Client: The target is a bacterial GIY-YIG nuclease family protein: MDQNMLNIGGRHFYGPYSFDEWAPPAEGGIYAILTGTGLMLNSEELLYLGISRNFADGRIGRFHYAYRSWLANSEPRGNLYIAIYPMPYASELQLALEEEKLVKLINPLCNQLHSPVMRSLFR

The starting design is this minibinder: MLTEEQRLFLDGFDDKYDHLLKAFKEAKREKKEKKRKNASAEAIEEAKENVRRMKRILRRHKRMVRRLAREASLKSRFLRRHFLRKYRRLRRVL

Consultant: Every structure and outcome here is a prediction, since none of these binders has been made or tested.

Client: What happens with D15E/M64V? D15, in the binder's first helix, rests against target R59, and M64, in the second, against target L113.

Consultant: The variant is level with the start by the score. E15 gains a salt bridge to R59 but sits near the target's acidic D57, so attraction and repulsion may cancel. V64 shifts to target H114. The start remains the best design so far.

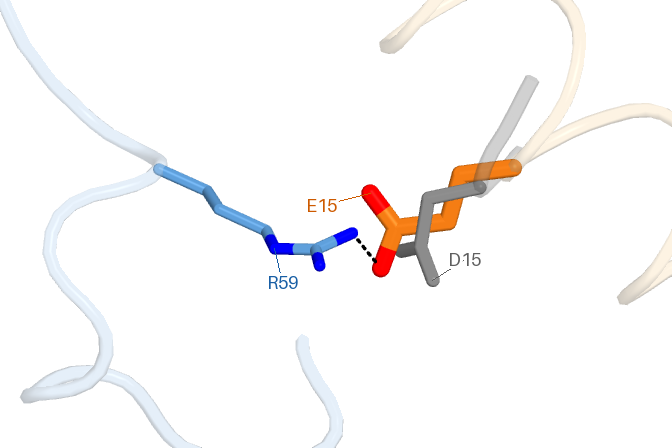
D15E beside target R59, with the old side chain gray, the new one orange and target residues blue. Each close-up shows one of several predicted models, with close polar atoms joined by dashes; only those that persist from model to model count as bonds in the text.

Client: How about E5I/I57Y/R60N/R67Y? On the target, E5 touches F63 and L121 and pairs with R68, I57 lies against E100, R60 pairs with E100, and R67 grazes S115.

Consultant: By the score it is far inferior. I5 only leans on R68, and N60 loses its salt bridge. Y57 hydrogen-bonds to target E99, and Y67 to target R119. Those bonds may not repay the lost charge pairs, though no single substitution can be blamed.

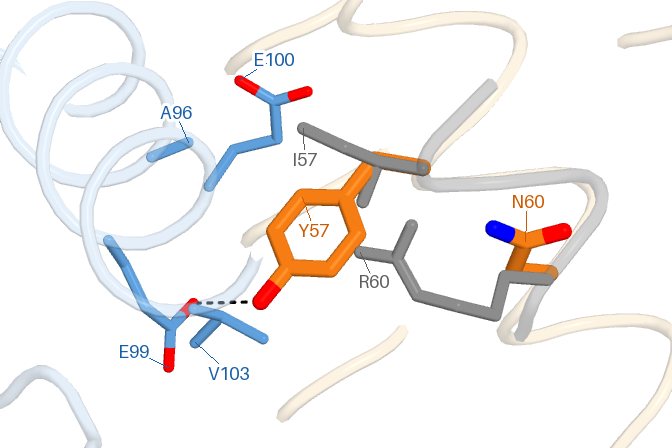
I57Y and R60N with target A96, E99, E100 and V103.

Client: And K16H/A23S, both in the first helix? K16 forms a salt bridge with target E99, and A23 sits against target E92.

Consultant: That pair is far inferior by the score. H16 turns to target Y65, while S23 only brushes target E92, L93 and A96. Serine is more polar than alanine and less suited to helices, which may matter here, but the two effects are not separated.

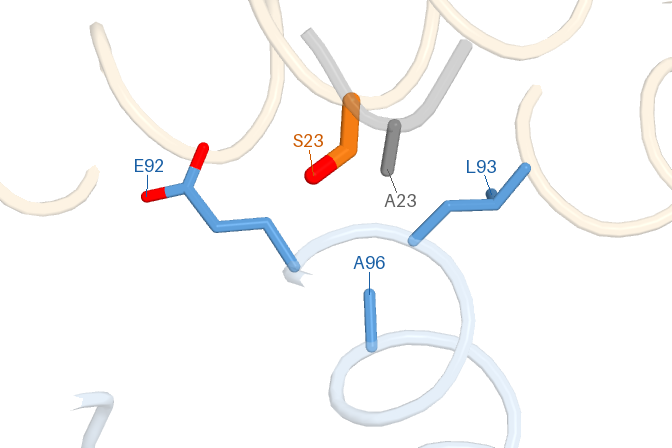
A23S with target E92, L93 and A96.

Client: Next is L10Q/K22E. L10 has no lasting target contact, and K22 lies along target E92.

Consultant: The score is essentially unchanged, so we keep the start. Q10 stays free, and E22 still touches E92. Reversing the charge beside an acid costs little, which suggests that the charge at 22 is unimportant.

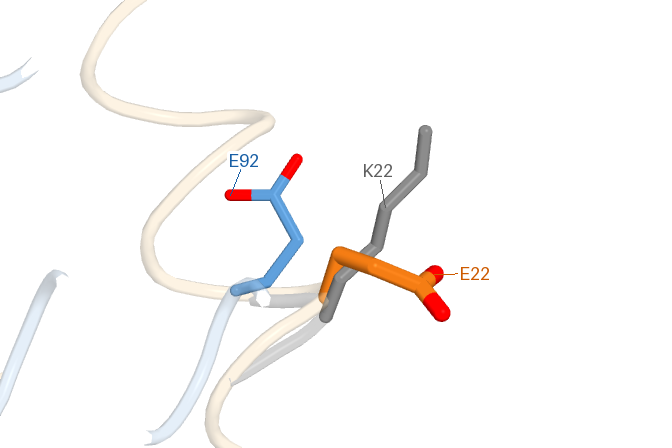
K22E beside target E92.

Client: What about A23G/M54F/I57L/E71R? On the target, A23 meets E92, M54 covers L93 and A96, I57 touches E100, and E71 pairs with R119.

Consultant: The result is far inferior by the score. No reliable bound arrangement emerges, so there are no new contacts to read. Glycine could loosen the helix, phenylalanine could crowd the target, and R71 could repel R119, but these are guesses.

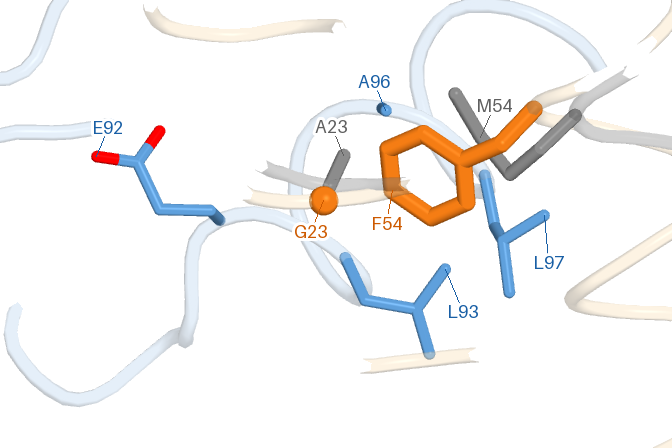
M54F and A23G, laid onto the earlier design's pose, with target E92, L93, A96 and L97.

Client: Take A27I/L79M. A27 sits against target L93, and L79, in the third helix, against target F122.

Consultant: This too is far inferior by the score, and the binder's placement is uncertain. Methionine is a mild replacement for leucine, so I suspect that branched isoleucine overfills the space next to L93.

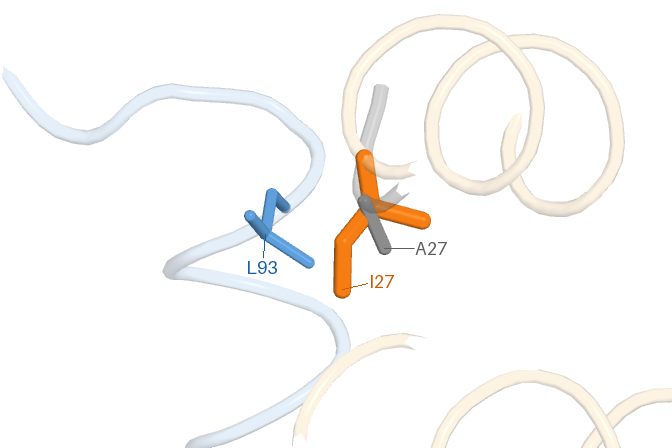
A27I beside target L93.

Client: This round has K22I/R60K. K22 touches target E92, and R60 makes its salt bridge to target E100.

Consultant: It ties with the start by the score and is not adopted. I22 keeps the contact with E92, while K60 hardly reaches E100. That bridge therefore looks dispensable.

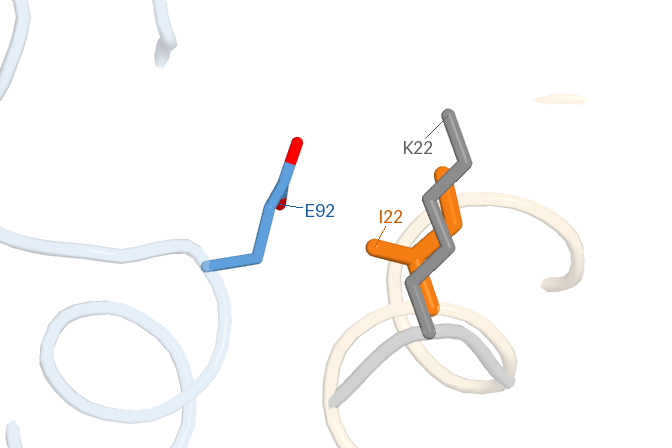
K22I beside target E92.

Client: What does F13W/R67Q do? F13 makes no consistent target contact, and R67 only skims target S115.

Consultant: By the score, little changes. W13 reaches target Y65 and H114, and Q67 still skims S115. Binder D15 and H19 lose contact with target R59 and I51, respectively, perhaps offsetting the larger ring's gains.

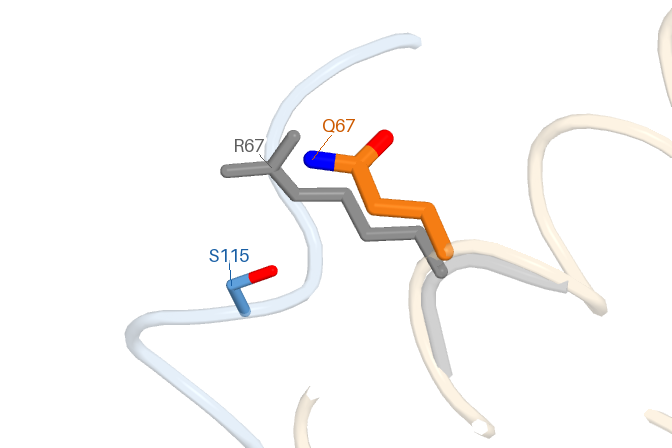
R67Q near target S115, with the old binder laid onto the new pose.

Client: And L8M/E26Q/L68G/L79M? On the target, L8 touches F63, E26 hydrogen-bonds to S91 and the L93 backbone, L68 rests on M118, and L79 on F122.

Consultant: That set is inferior by the score. M8, Q26 and M79 preserve their contacts, but G68 scarcely meets M118 or F122. Losing a hydrophobic side chain and putting glycine in a helix is the likeliest cause. The complex still forms with M79, which strengthens my suspicion of A27I.

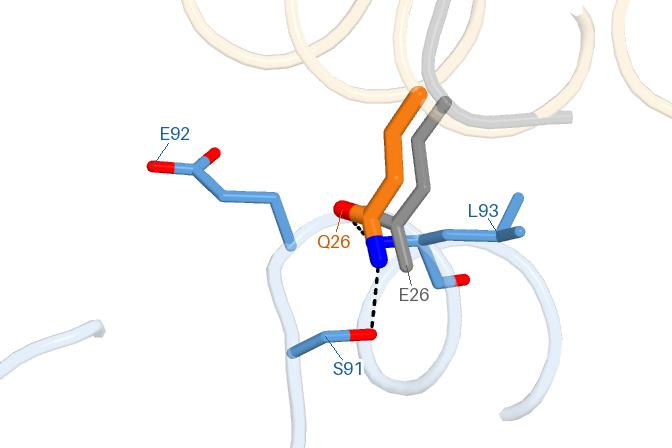
E26Q with target S91, E92 and L93.

Client: How does A23Y/I57N fare? A23 is against target E92, and I57 against target E100.

Consultant: It comes out even with the start by the score. Y23 spreads over target I51, E92 and A96, and N57 still touches E100. Position 23 apparently has room for a ring, so the earlier trouble with serine and glycine, if they caused it, may reflect poor packing or a weaker helix.

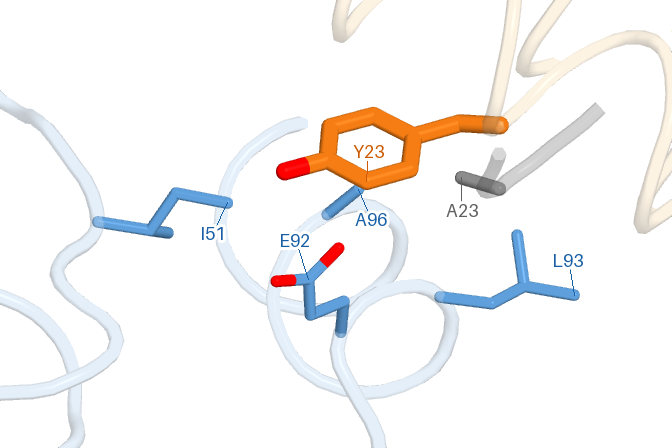
A23Y with target I51, E92, L93 and A96.

Client: Consider L8V/F13Q/H19Y/I57V. L8 touches target F63, F13 is free, and I57 touches target E100. H19 lies on target I51, E92 and L95, and hydrogen-bonds to E92.

Consultant: The score shows no real difference. On the target, V8 moves to Y65, Q13 finds L113, and V57 stays on E100. Y19 keeps histidine's neighbours, adds A96 and bonds to the E92 backbone. This site seems to accept a bigger ring, though the set brings no net gain.

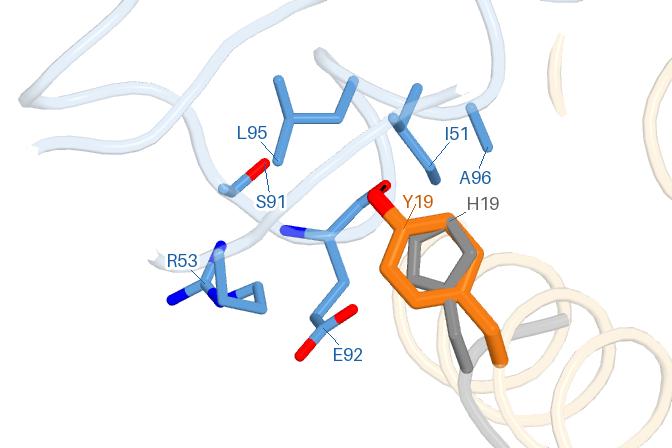
H19Y with target I51, R53, S91, E92, L95 and A96.

Client: What of R60A/E71D? Both old residues make salt bridges, R60 to target E100 and E71 to target R119.

Consultant: The two designs are comparable by the score, so the start stays. A60 leaves the interface, again suggesting that its bridge is optional. D71 is shorter than glutamate but still pairs with R119.

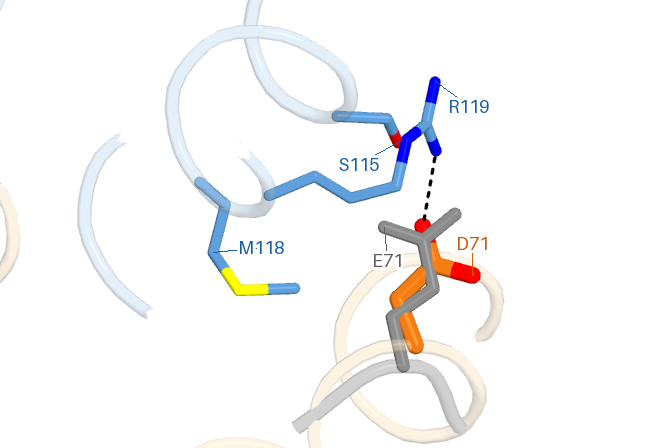
E71D with target S115, M118 and R119, with the old binder laid onto the new pose.

Client: Next, L8M/F9I/F13L/E30Q. L8 touches target F63, and F9 sits among target Y65, L121 and F122. F13 and E30 have no regular partners.

Consultant: Another draw by the score. On the target, M8 keeps F63, I9 contacts F63, Y65 and L121, L13 reaches Y65, and Q30 grazes L93. This hydrophobic patch seems indifferent to the exact shapes covering it.

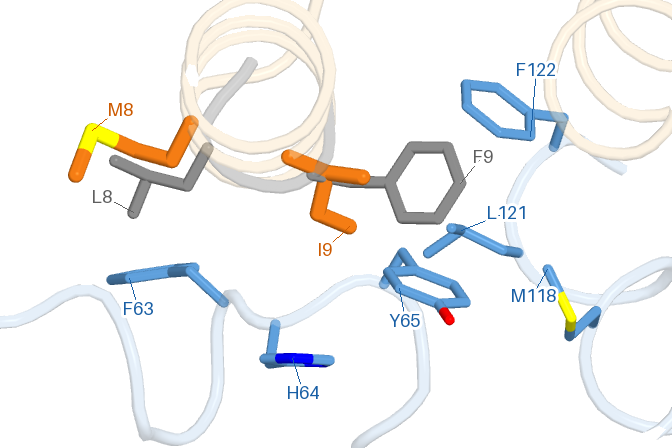
F9I and L8M with target F63, H64, Y65, M118, L121 and F122.

Client: And F9G/K16I? That replaces the ring against target Y65, L121 and F122, and the lysine paired with target E99.

Consultant: By the score it holds level. G9 makes only faint contacts, I16 settles on target Y65, and binder E71 and A72 pick up target F122, which may compensate. Since the E99 bridge can go, its loss alone probably does not explain K16H/A23S.

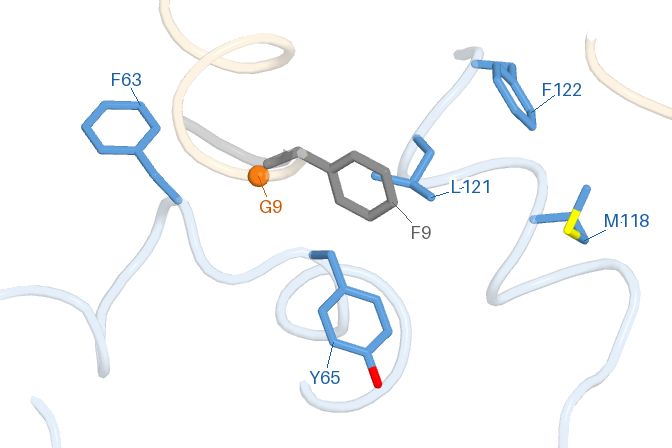
F9G with target F63, Y65, M118, L121 and F122.

Client: What happens with G12I/K22N/A27L/F83S? On the target, G12 just brushes R59, K22 touches E92, A27 touches L93, and F83, in the third helix, touches F122.

Consultant: The variant is far inferior by the score, with no dependable model of the complex. Both variants that enlarge A27 end this way, so crowding at L93 is plausible, although the other substitutions could contribute.

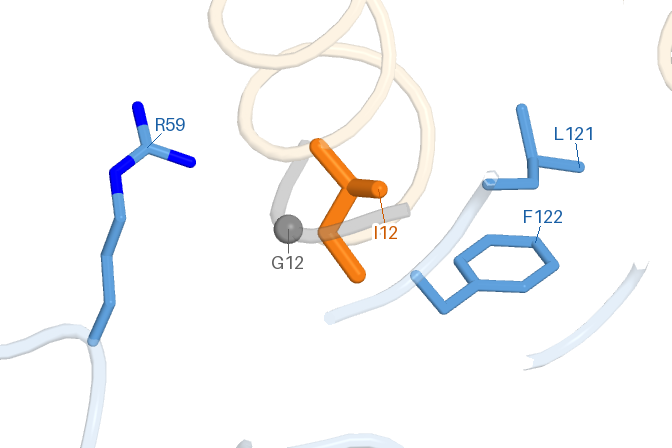
G12I with target R59, L121 and F122.

Client: How about G12T/H19F? G12 has only its faint contact with target R59. H19 lies on target I51, E92 and L95, with a hydrogen bond to E92.

Consultant: This pair is superior by the score and becomes the best design so far. T12 rests on target H64 and hydrogen-bonds to the backbone of target Y65, a bond that isoleucine's side chain could not make. F19 gives up the hydrogen bond but keeps those neighbours and adds target R53. A nonpolar ring plausibly suits I51 and L95, though either substitution could account for the gain.

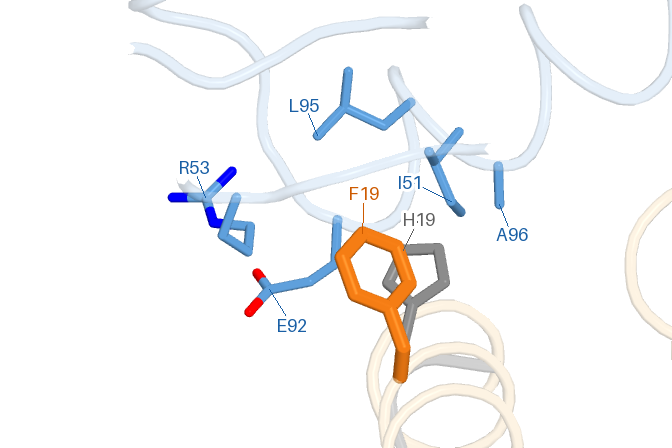
H19F with target I51, R53, E92, L95 and A96.

Client: On that new design, what does I57K/M64Y do? I57 touches target E100, and M64 touches target L113.

Consultant: By the score it is inferior, so we stay with G12T/H19F alone. K57 forms a salt bridge to target E99, Y64 moves to target H114, and binder R67 loses a hydrogen bond to the L113 backbone. Valine at 64 made the same move harmlessly, so added bulk at either position may be the problem.

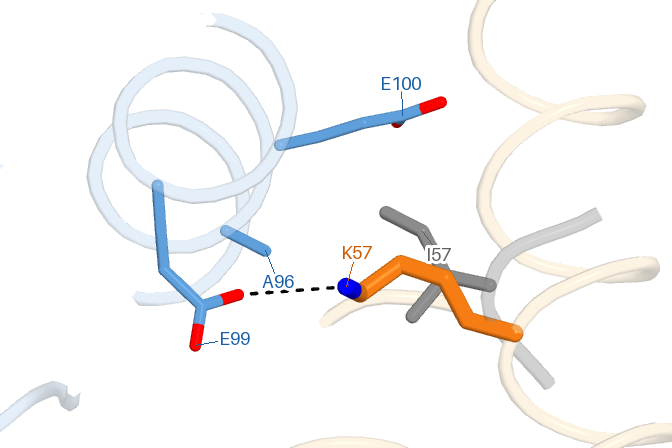
I57K with target A96, E99 and E100.

Client: And L8D/D15H/K75D/S76N? L8 touches target F63, and D15 target R59. In the loop after the second helix, K75 lies against target F122 and R123, while S76 is free.

Consultant: It is superior by the score to the best design so far, and all four are kept. On the target, D8 still touches F63, H15 touches R59, D75 touches R123, and N76 grazes F122. Binder D11 gains a salt bridge to R59. Swapping lysine for an acid beside R123 may relieve repulsion, but no substitution is isolated.

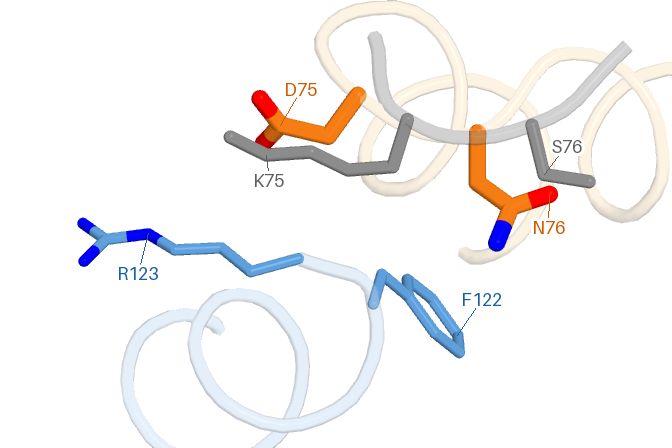
K75D and S76N with target F122 and R123.

Client: Which design is best overall?

Consultant: The one carrying L8D/G12T/D15H/H19F/K75D/S76N. It is far superior to the start by the score, and its interface is predicted with confidence.

Its sequence is: MLTEEQRDFLDTFDHKYDFLLKAFKEAKREKKEKKRKNASAEAIEEAKENVRRMKRILRRHKRMVRRLAREASLDNRFLRRHFLRKYRRLRRVL

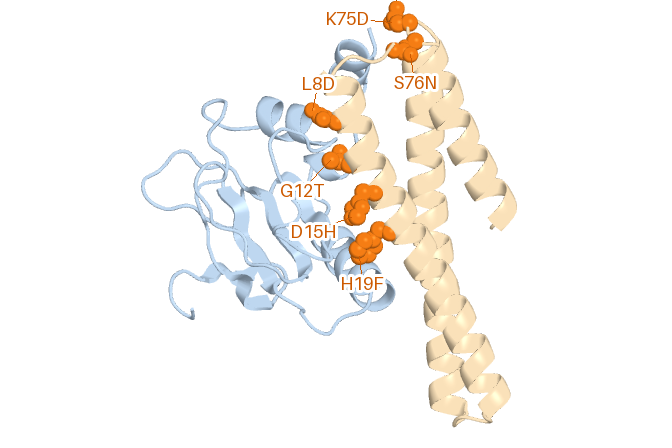
The final complex, with the target pale blue, the binder pale orange and the side chains that differ from the start as orange spheres.

Client: So what does this target want from a binder?

Consultant: The predictions favor coverage of three areas, though credit to individual positions is inferred. Along the target helix from E92 to E100 and the nearby strand residue I51, they favor phenylalanine at binder 19, alanine at 27, methionine at 54 and a side chain at 26 that can hydrogen-bond to target S91. Position 23 accepts alanine or tyrosine.

At the target loop from R59 to Y65, they favor threonine at binder 12 to bond with the backbone, and an acid at 11 to pair with R59. Around target M118 to R123, they favor hydrophobic side chains at binder 68, 79 and 83, with acids at 71 and 75 facing the arginines. Binder positions 8, 9, 13, 22 and 60 look tolerant.

The substitutions to avoid, all seen only in combinations, are bulk at 27, glycine or serine at 23, glycine at 68, and tyrosine, leucine or lysine at 57. An extra salt bridge or hydrogen bond does not reliably improve predicted binding.